# Side-chain replacements in a minibinder for an archaeal BFN domain-containing protein

Target, a BFN domain-containing protein from Archaea: MLVAEVYGLFGVKTAFGVTPVVVLRTEDGRVLPIYIGHAEAFSIYSALRGFVPPRPMTHDLLIDIIGKLNARIEKVIIDDLIDNTFYARLILSQNDKTIEIDARPSDSIAIAVRTSCPIYVEEDVMDEAGEDEIPQEFVDFSESFG

Starting minibinder: GEEEFQALLERLIELIENGMDAEAFEEVFAQLNEEQQIRAEPALFKYMDRRAEEQKAEEEAAESGGSGASHQ

Predicted starting complex, target first:
């Protein structure tokens, strides 16, 4: 497994409009683009920017529930790519027991950014879908205006 | 037209402010045509940037302007 961090959020123009992409950067310098939905992109971006909306987003609620059940989010693993779909596992601990939850990468990343837990990517996922550089057609929305 | 675009954008912002129901958000976003989607996405990110900066400034002003009435 490689340690990764969220590098940024990007948009890509497609035949069907703008598609959001979250880009992870692994410790070896490669990047992993993961295409996600618009709502998930804005949830991740909200957390990256520290924006706290007046009403909690679903990811904020999930973290509150996990905490109130005396569990802790330990890490996220992007662990598989099947038919162009990425899969993730959300790893929790509760009373020294490990709990594994199948989750979409977008939800797992949104939680990881909020909790600052580590993100990992399996090496075979990076071997299949990793890139050396961010593609030039990606438009970086995380830096668009300040 | 432009009036319709601004109304949909305001609707999307309202959804973000109210905990962002993903299904409702996607349904409103899908009403935008391709050119409108290209405009809307960076506008929404810019909106979030502005709100994050406003919240940070409000926190800083409360801390420096308060007579010890800061709350964390």
């Amino acid at each position: 497994m490689l340690v990764a961090e969220v590098y940024g959020l990007f948009g890509v123009k497609t035949a069907f409009g703008v598609t959001p992409v979250v880009v992870l950067r692994t410790e070896d310098g490669r990047v992993l683009p993961i295409y996600i939905g618009h709502a998930e992109a804005f949830s991740i971006y909200s957390a990256l920017r520290g924006f706290v909306p007046p009403r909690p987003m679903t990811h904020d609620l999930l973290i509150d529930i996990i905490g109130k059940l005396n569990a802790r989010i330990e890490k996220v693993i992007i662990d598989d790519l099947i038919d162009n779909t990425f899969y993730a596992r959300l790893i929790l601990s509760q009373n020294d027991k490990t709990i594994e939850i199948d989750a979409r990468p977008s939800d797992s990343i949104a939680i990881a950014v909020r909790t600052s837990c580590p993100i990992y990517v399996e090496e075979d996922v990076m071997d299949e879908a990793g890139e050396d550089e961010i593609p030039q057609e990606f438009v970086d929305f995380s830096e668009s205006f300040g | 037209g432009e009036e319709e675009f601004q109304a949909l954008l305001e609707r999307l912002i309202e959804l973000i402010e109210n905990g962002m129901d993903a299904e409702a958000f996607e349904e409103v976003f899908a009403q935008l045509n391709e050119e409108q989607q290209i405009r809307a996405e960076p506008a929404l990110f810019k909106y979030m940037d502005r709100r994050a900066e406003e919240q940070k400034a409000e926190e800083e002003a409360a801390e420096s302007g308060g007579s010890g009435a800061s709350h964390q």

All structures here are computed, and every effect on binding comes from calculation rather than experiment.

## Step 1: M20A+E53S

Q: Binder M20 rests on target A39, F42, S43 and M57, while binder E53 forms a salt bridge with target R49. Would M20A+E53S hurt binding?

A: Yes, it is predicted to hurt, and the parent sequence stays. The variant has no reliable placement on the target. Lost nonpolar bulk or lost charge could be responsible.

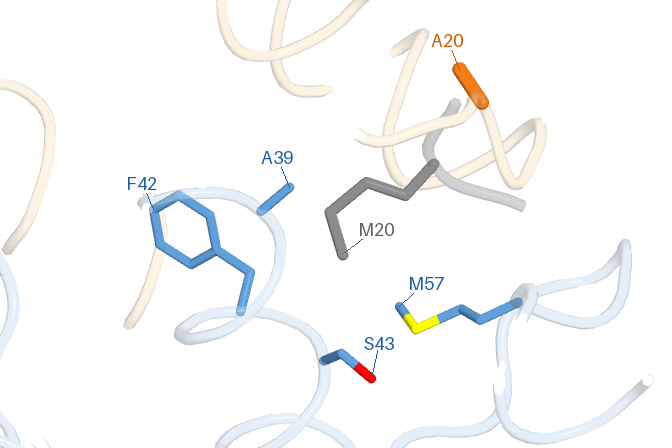
M20A beside target A39, F42, S43 and M57, with the old side chain gray, the new one orange and target residues blue. Dashes in these pictures mark polar contacts in a single prediction; the text goes by what most predictions agree on, which may be fewer bonds.

## Step 2: M20I+R51Y

Q: Binder M20 has those same partners, and binder R51 lies against target F51. Would I regret ordering M20I+R51Y?

A: Probably; predicted binding gets worse, and the pair is dropped. The docking is uncertain. Branched isoleucine may lack methionine's flexible reach, though R51Y could also contribute.

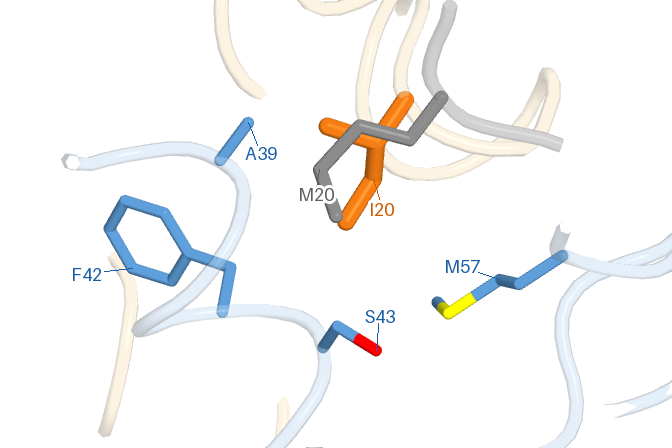
M20I beside target A39, F42, S43 and M57.

## Step 3: E34R+K46Y

Q: Binder E34 grazes target K13, T14, A15 and G17, and binder K46 touches target F145. True or false: E34R+K46Y binds less tightly than the parent sequence.

A: True, by a wide predicted margin, so neither replacement stays. No dependable complex emerges. Arginine might repel target K13, but its effect cannot be separated from the tyrosine's.

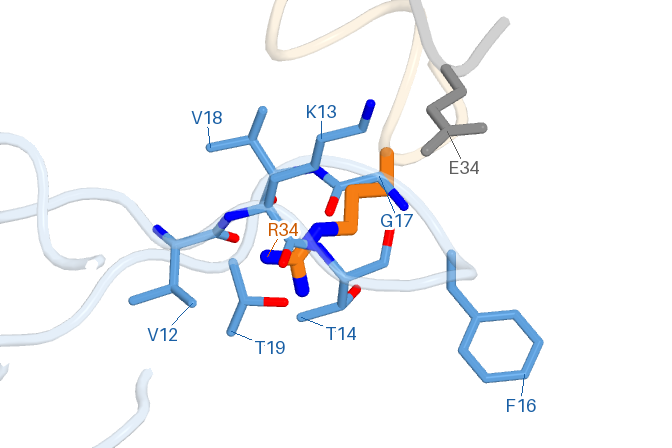
E34R, laid onto the parent's pose, near target K13, T14, G17 and V18.

## Step 4: E17M+F25M

Q: Binder E17 touches target P54 and makes a backbone-to-backbone hydrogen bond with target R55. Binder F25 sits on target H38, A39 and F42. Would E17M+F25M weaken binding?

A: Yes, severely, according to the prediction, and the parent is kept. The variant's position is unresolved. Losing a ring beside two target rings might matter, as might losing the glutamate.

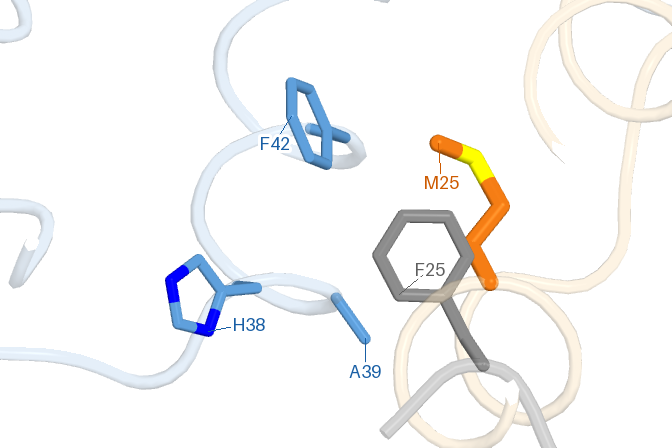
F25M, laid onto the parent's pose, near target H38, A39 and F42.

## Step 5: E17M

Q: Binder E17 meets target P54 and R55. Is E17M alone an order I would regret?

A: Probably; computed binding is far worse, and it is rejected. Again no trustworthy pose appears, so the loss in step 4 need not involve F25M. The contacts offer little explanation, since methionine can make the same backbone bond.

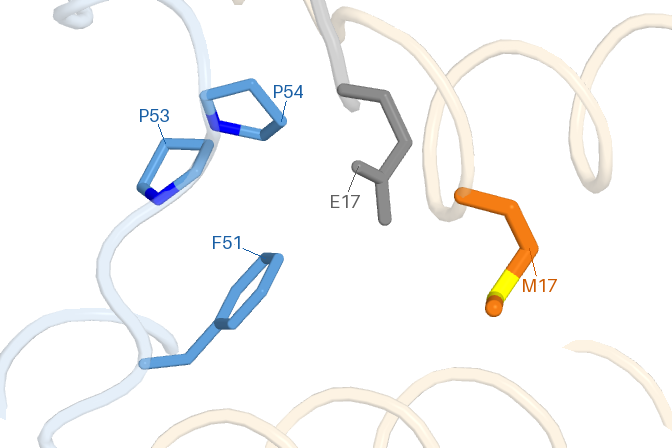
E17M, laid onto the parent's pose, near target F51, P53 and P54.

## Step 6: E26L+F29L

Q: Binder E26 hydrogen-bonds to target H38 and the backbone of H38 and A39, close to the like-charged target E40. Binder F29 leans on target H38. True or false: E26L+F29L loosens binding.

A: True, the predicted loss is large, and the pair is discarded. No clear binding arrangement is found. Leucine removes the charge conflict but cannot make glutamate's hydrogen bonds, which may matter more. F29L may share the blame.

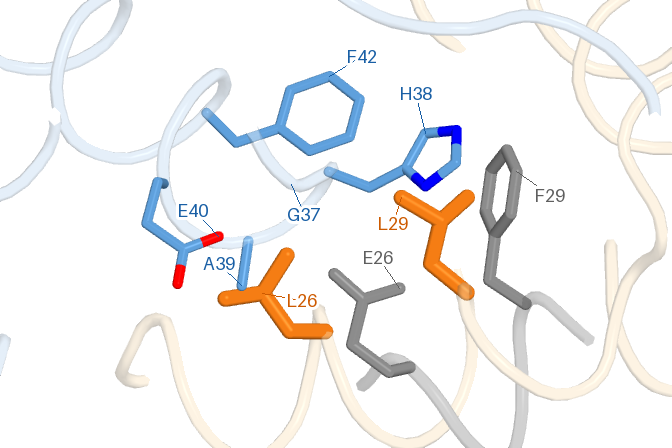
E26L+F29L, laid onto the parent's pose, near target H38, A39, E40 and F42.

## Step 7: L44V

Q: Binder L44 presses against target F42. Would L44V hurt the binder's hold?

A: Yes, it is predicted to hurt badly, so leucine stays. The variant cannot be placed with confidence. Valine is shorter and less suited to helices, so it may fall short of the ring or unsettle the binder's third helix.

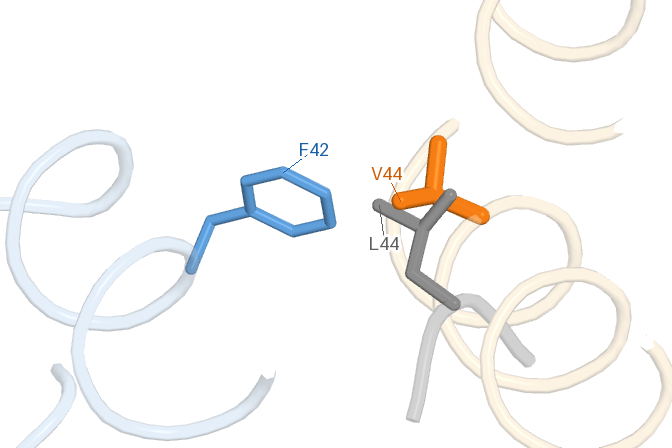
L44V beside target F42.

## Step 8: Q36E

Q: Binder Q36 has no lasting target contact. Would I regret ordering Q36E?

A: Not really; predicted binding is about unchanged, and the parent stands. Glutamate also stays clear of the target. The salt bridge from binder E53 to target R49 disappears, suggesting that it is dispensable.

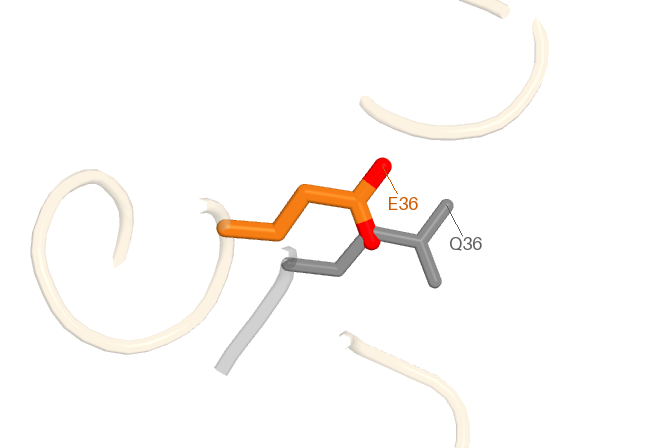
Q36E, with no target residue close enough to draw.

## Step 9: E34D+P42K

Q: Binder E34 skims the target stretch from K13 to G17, and binder P42 rests on target F141. True or false: E34D+P42K binds less tightly than the parent.

A: False; it is predicted to bind more tightly and becomes the parent sequence. D34 settles against target V18, while K42 only brushes target V139, D140, F141 and E143. Binder Q55 gains packing against target V52, though binder I38 leaves target K13 and the E53 salt bridge goes.

Removing proline may steady the third helix, lysine may suit its acidic neighbours, or the shorter aspartate may fit better. Neither replacement can be credited alone.

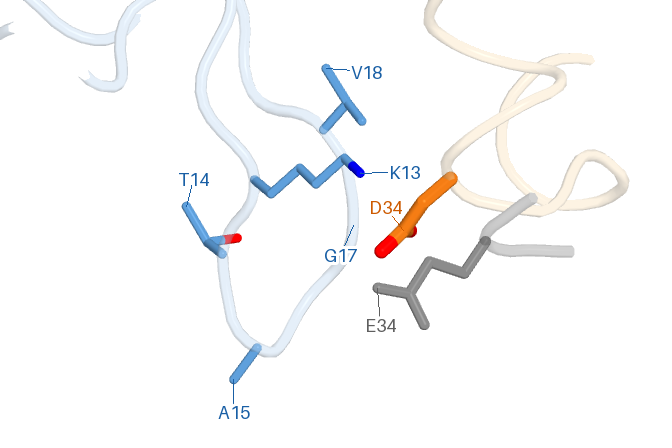
E34D beside target K13, T14, A15, G17 and V18.

## Step 10: E17M

Q: In the new parent, binder E17 still touches target P54 and bonds to the R55 backbone. Would E17M hurt here?

A: No, the prediction shows no real effect, and it is not adopted. M17 touches target F51 and P54 but lacks the backbone bond. Binder I16 leaves target F51, and binder E26 loses a hydrogen bond to target H38. Compared with step 5, this parent may be anchored well enough elsewhere to absorb the change.

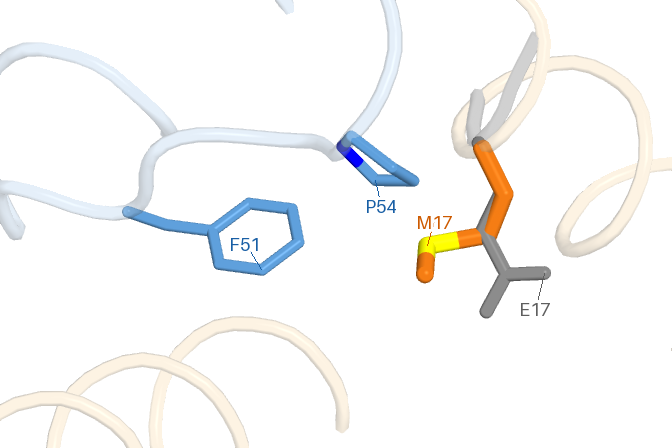
E17M beside target F51 and P54.

## Step 11: G19D+Q37H

Q: Binder G19 lightly touches target R55 through T58. Binder Q37 lies on target V18 and hydrogen-bonds to its backbone. Is G19D+Q37H something I would regret?

A: Probably; modelled binding gets worse, and both are left behind. D19 forms a salt bridge with target R55, and the E53 bridge returns. H37 touches target V18 and H38, trading the backbone bond for one to H38.

However, binder E17 loses target P54, and binder M20 loses target S43 and M57. Replacing a flexible glycine may distort the binder's loop, though the histidine could also be costly.

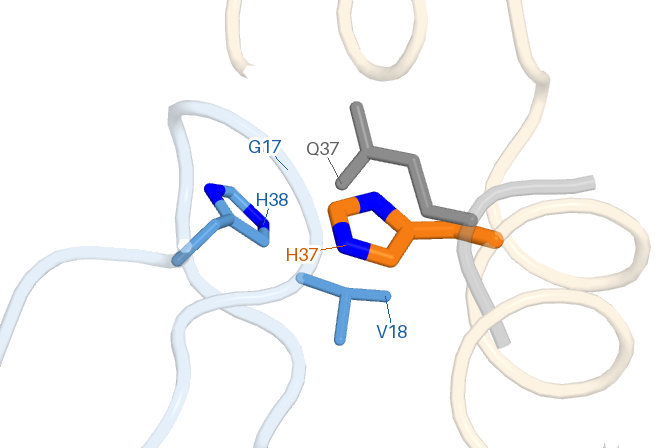
Q37H beside target G17, V18 and H38.

## Step 12: D49Q

Q: Binder D49 hydrogen-bonds to target Y45, touches Y45 and F145, and forms a salt bridge with target R49. True or false: D49Q binds less tightly.

A: True, predicted binding is weaker, so aspartate remains. Q49 merely grazes target Y45, and binder E17 slips off target P54. A short, charged side chain seems to serve both polar partners in a way that neutral, longer glutamine does not.

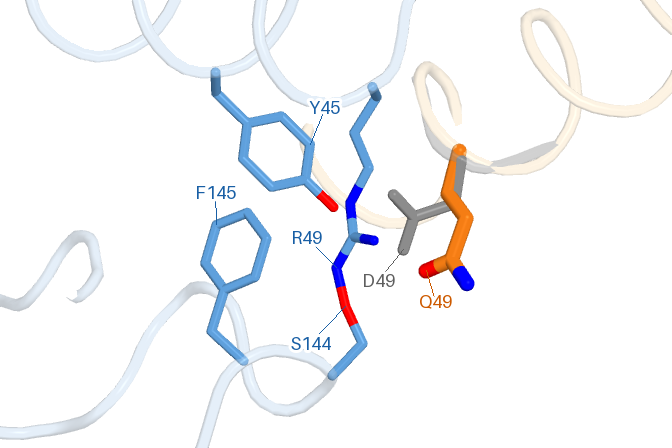
D49Q beside target Y45, R49, S144 and F145.

## Step 13: Y47W

Q: Binder Y47 only just reaches target F51. Would Y47W hurt binding?

A: No, it is predicted to help, and it enters the parent sequence. W47 now lies firmly against target F51, while binder I16 and M48 lose contact with that ring. Tryptophan's broader surface probably covers the phenylalanine more effectively.

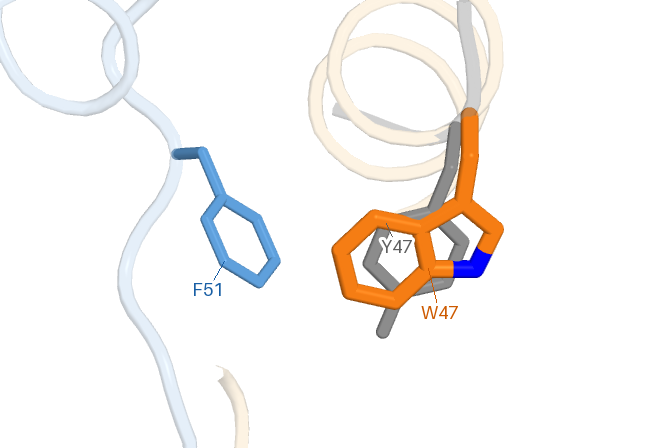
Y47W beside target F51.

## Step 14: F45Q+R51F

Q: Binder F45 nestles among target L9, F42, Y45, F141 and S142, and binder R51 touches target F51. Would I regret F45Q+R51F?

A: Probably; predicted binding falls sharply, and the pair is rejected. Q45 keeps target Y45 and F141 and bonds to the F141 backbone, but loses the other partners. The phenylalanine at binder position 51 still meets target F51, and smaller contacts shift elsewhere. A polar amide in a largely nonpolar pocket is the likelier cause, though it is not tested alone.

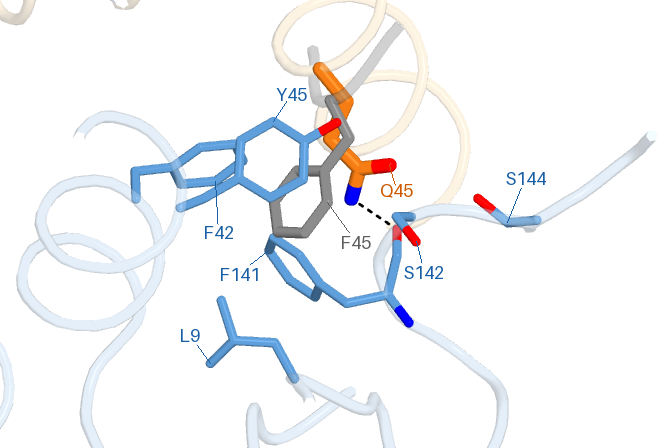
F45Q beside target L9, F42, Y45, F141 and S142.

## Step 15: E26I+F45K

Q: Binder E26 bonds to the backbone of target H38 and A39, and binder F45 fills the pocket beside target F42 and F141. True or false: E26I+F45K binds less tightly.

A: True, much less tightly in the prediction, so the parent stays. No credible pose results. Either removing those hydrogen bonds or burying a charge among aromatic rings could explain this.

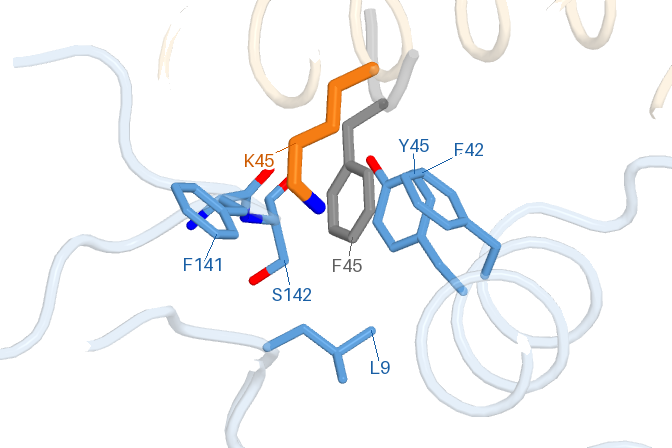
F45K, laid onto the parent's pose, near target L9, F42, Y45 and F141.

## Step 16: E41Y

Q: Binder E41 hydrogen-bonds to target H38 and touches target F42 and F141. Would E41Y hurt binding?

A: No, it is predicted to help greatly, and the variant becomes the parent. Y41 keeps a hydrogen bond to H38 and fits against target P20, H38, A41, F42 and F141. Binder I16 and M48 regain target F51, while binder Q55 loses it. Tyrosine likely succeeds by putting a ring in nonpolar surroundings, removing a poorly accommodated charge while still offering a polar tip.

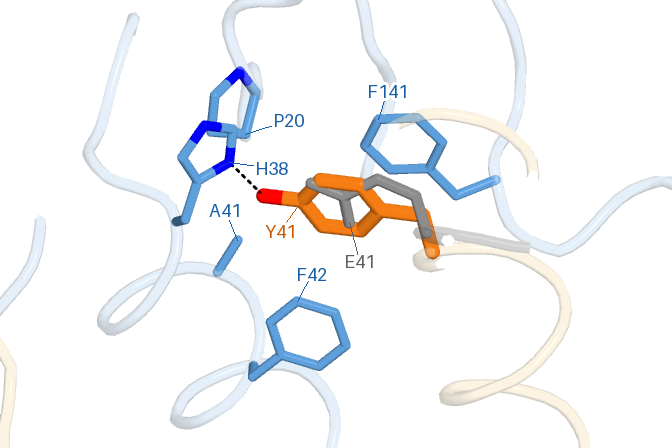
E41Y beside target P20, H38, A41, F42 and F141.

## Step 17: F29M+F45M

Q: Binder F29 touches target H38 and F42, and binder F45 contacts target L9, F42, Y45, F141 and S142. Is F29M+F45M an order to regret?

A: Not really; computed binding is roughly level, and the parent is retained. M29 keeps target H38, and M45 keeps target L9, Y45 and F141. Both lose target F42, while binder M20 leaves target S43 and binder K42 leaves target F141. In this parent, flexible nonpolar side chains appear able to stand in for the rings.

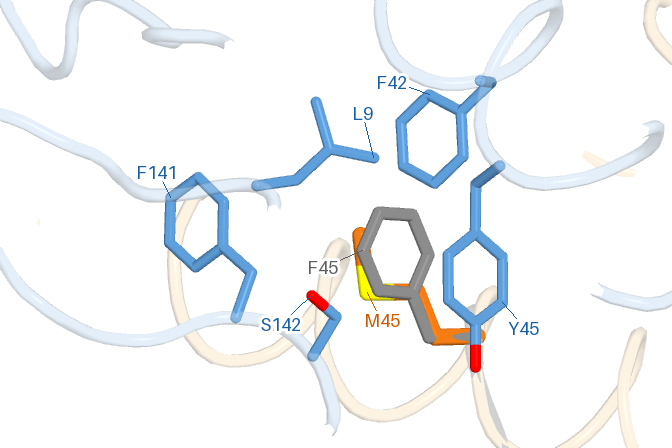
F45M beside target L9, F42, Y45, F141 and S142.

## Step 18: K56R

Q: Binder K56 makes no consistent target contact. True or false: K56R binds less tightly.

A: False; predicted binding is roughly equal, and lysine stays. R56 only brushes target R49. Keeping the same charge at the interface's edge probably changes little.

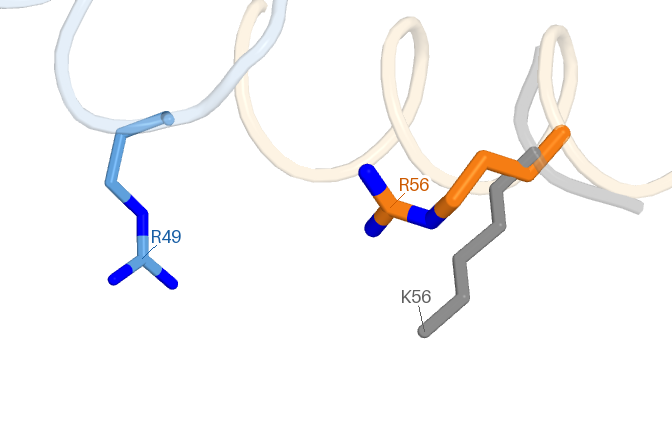
K56R near target R49.

## The resulting design

The best design comes from step 16 and carries E34D+Y41's replacement E41Y+P42K+Y47W. Its modelled interface is confident, and it is predicted to bind far better than the starting minibinder.

Final sequence: GEEEFQALLERLIELIENGMDAEAFEEVFAQLNDEQQIRAYKALFKWMDRRAEEQKAEEEAAESGGSGASHQ

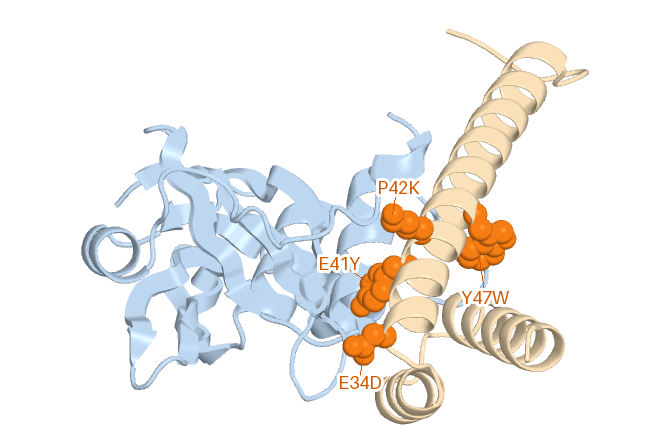
The final complex, with the target pale blue, the binder pale orange and side chains that differ from the start as orange spheres.

## What this target wants from a binder

The predictions favor nonpolar coverage around target F42, supplied by binder M20, F25, F29, Y41, L44, F45 and M48. Tyrosine at binder position 41 is especially favored, combining ring packing with a hydrogen bond to target H38. Position 44 prefers leucine to valine. Position 45 appears to need a sizeable nonpolar side chain, either phenylalanine or methionine. Toward target F51, tryptophan at position 47 is favored over tyrosine.

Among polar contacts, the predictions favor binder D49 facing target Y45 and R49. They also support the D34 and K42 pair and, less directly, keeping binder E26 against the backbone of target H38 and A39. Binder positions 36 and 56 tolerate the conservative replacements tried, while the tolerance of position 17 depends on the parent.

Avoid shortening binder L44 or replacing D49 with glutamine. On the weaker evidence of paired replacements, also avoid polar or charged residues at position 45, nonpolar residues at 26, arginine at 34, and changes to the loop at G19 and M20. An added salt bridge does not ensure better predicted binding when nearby packing is lost.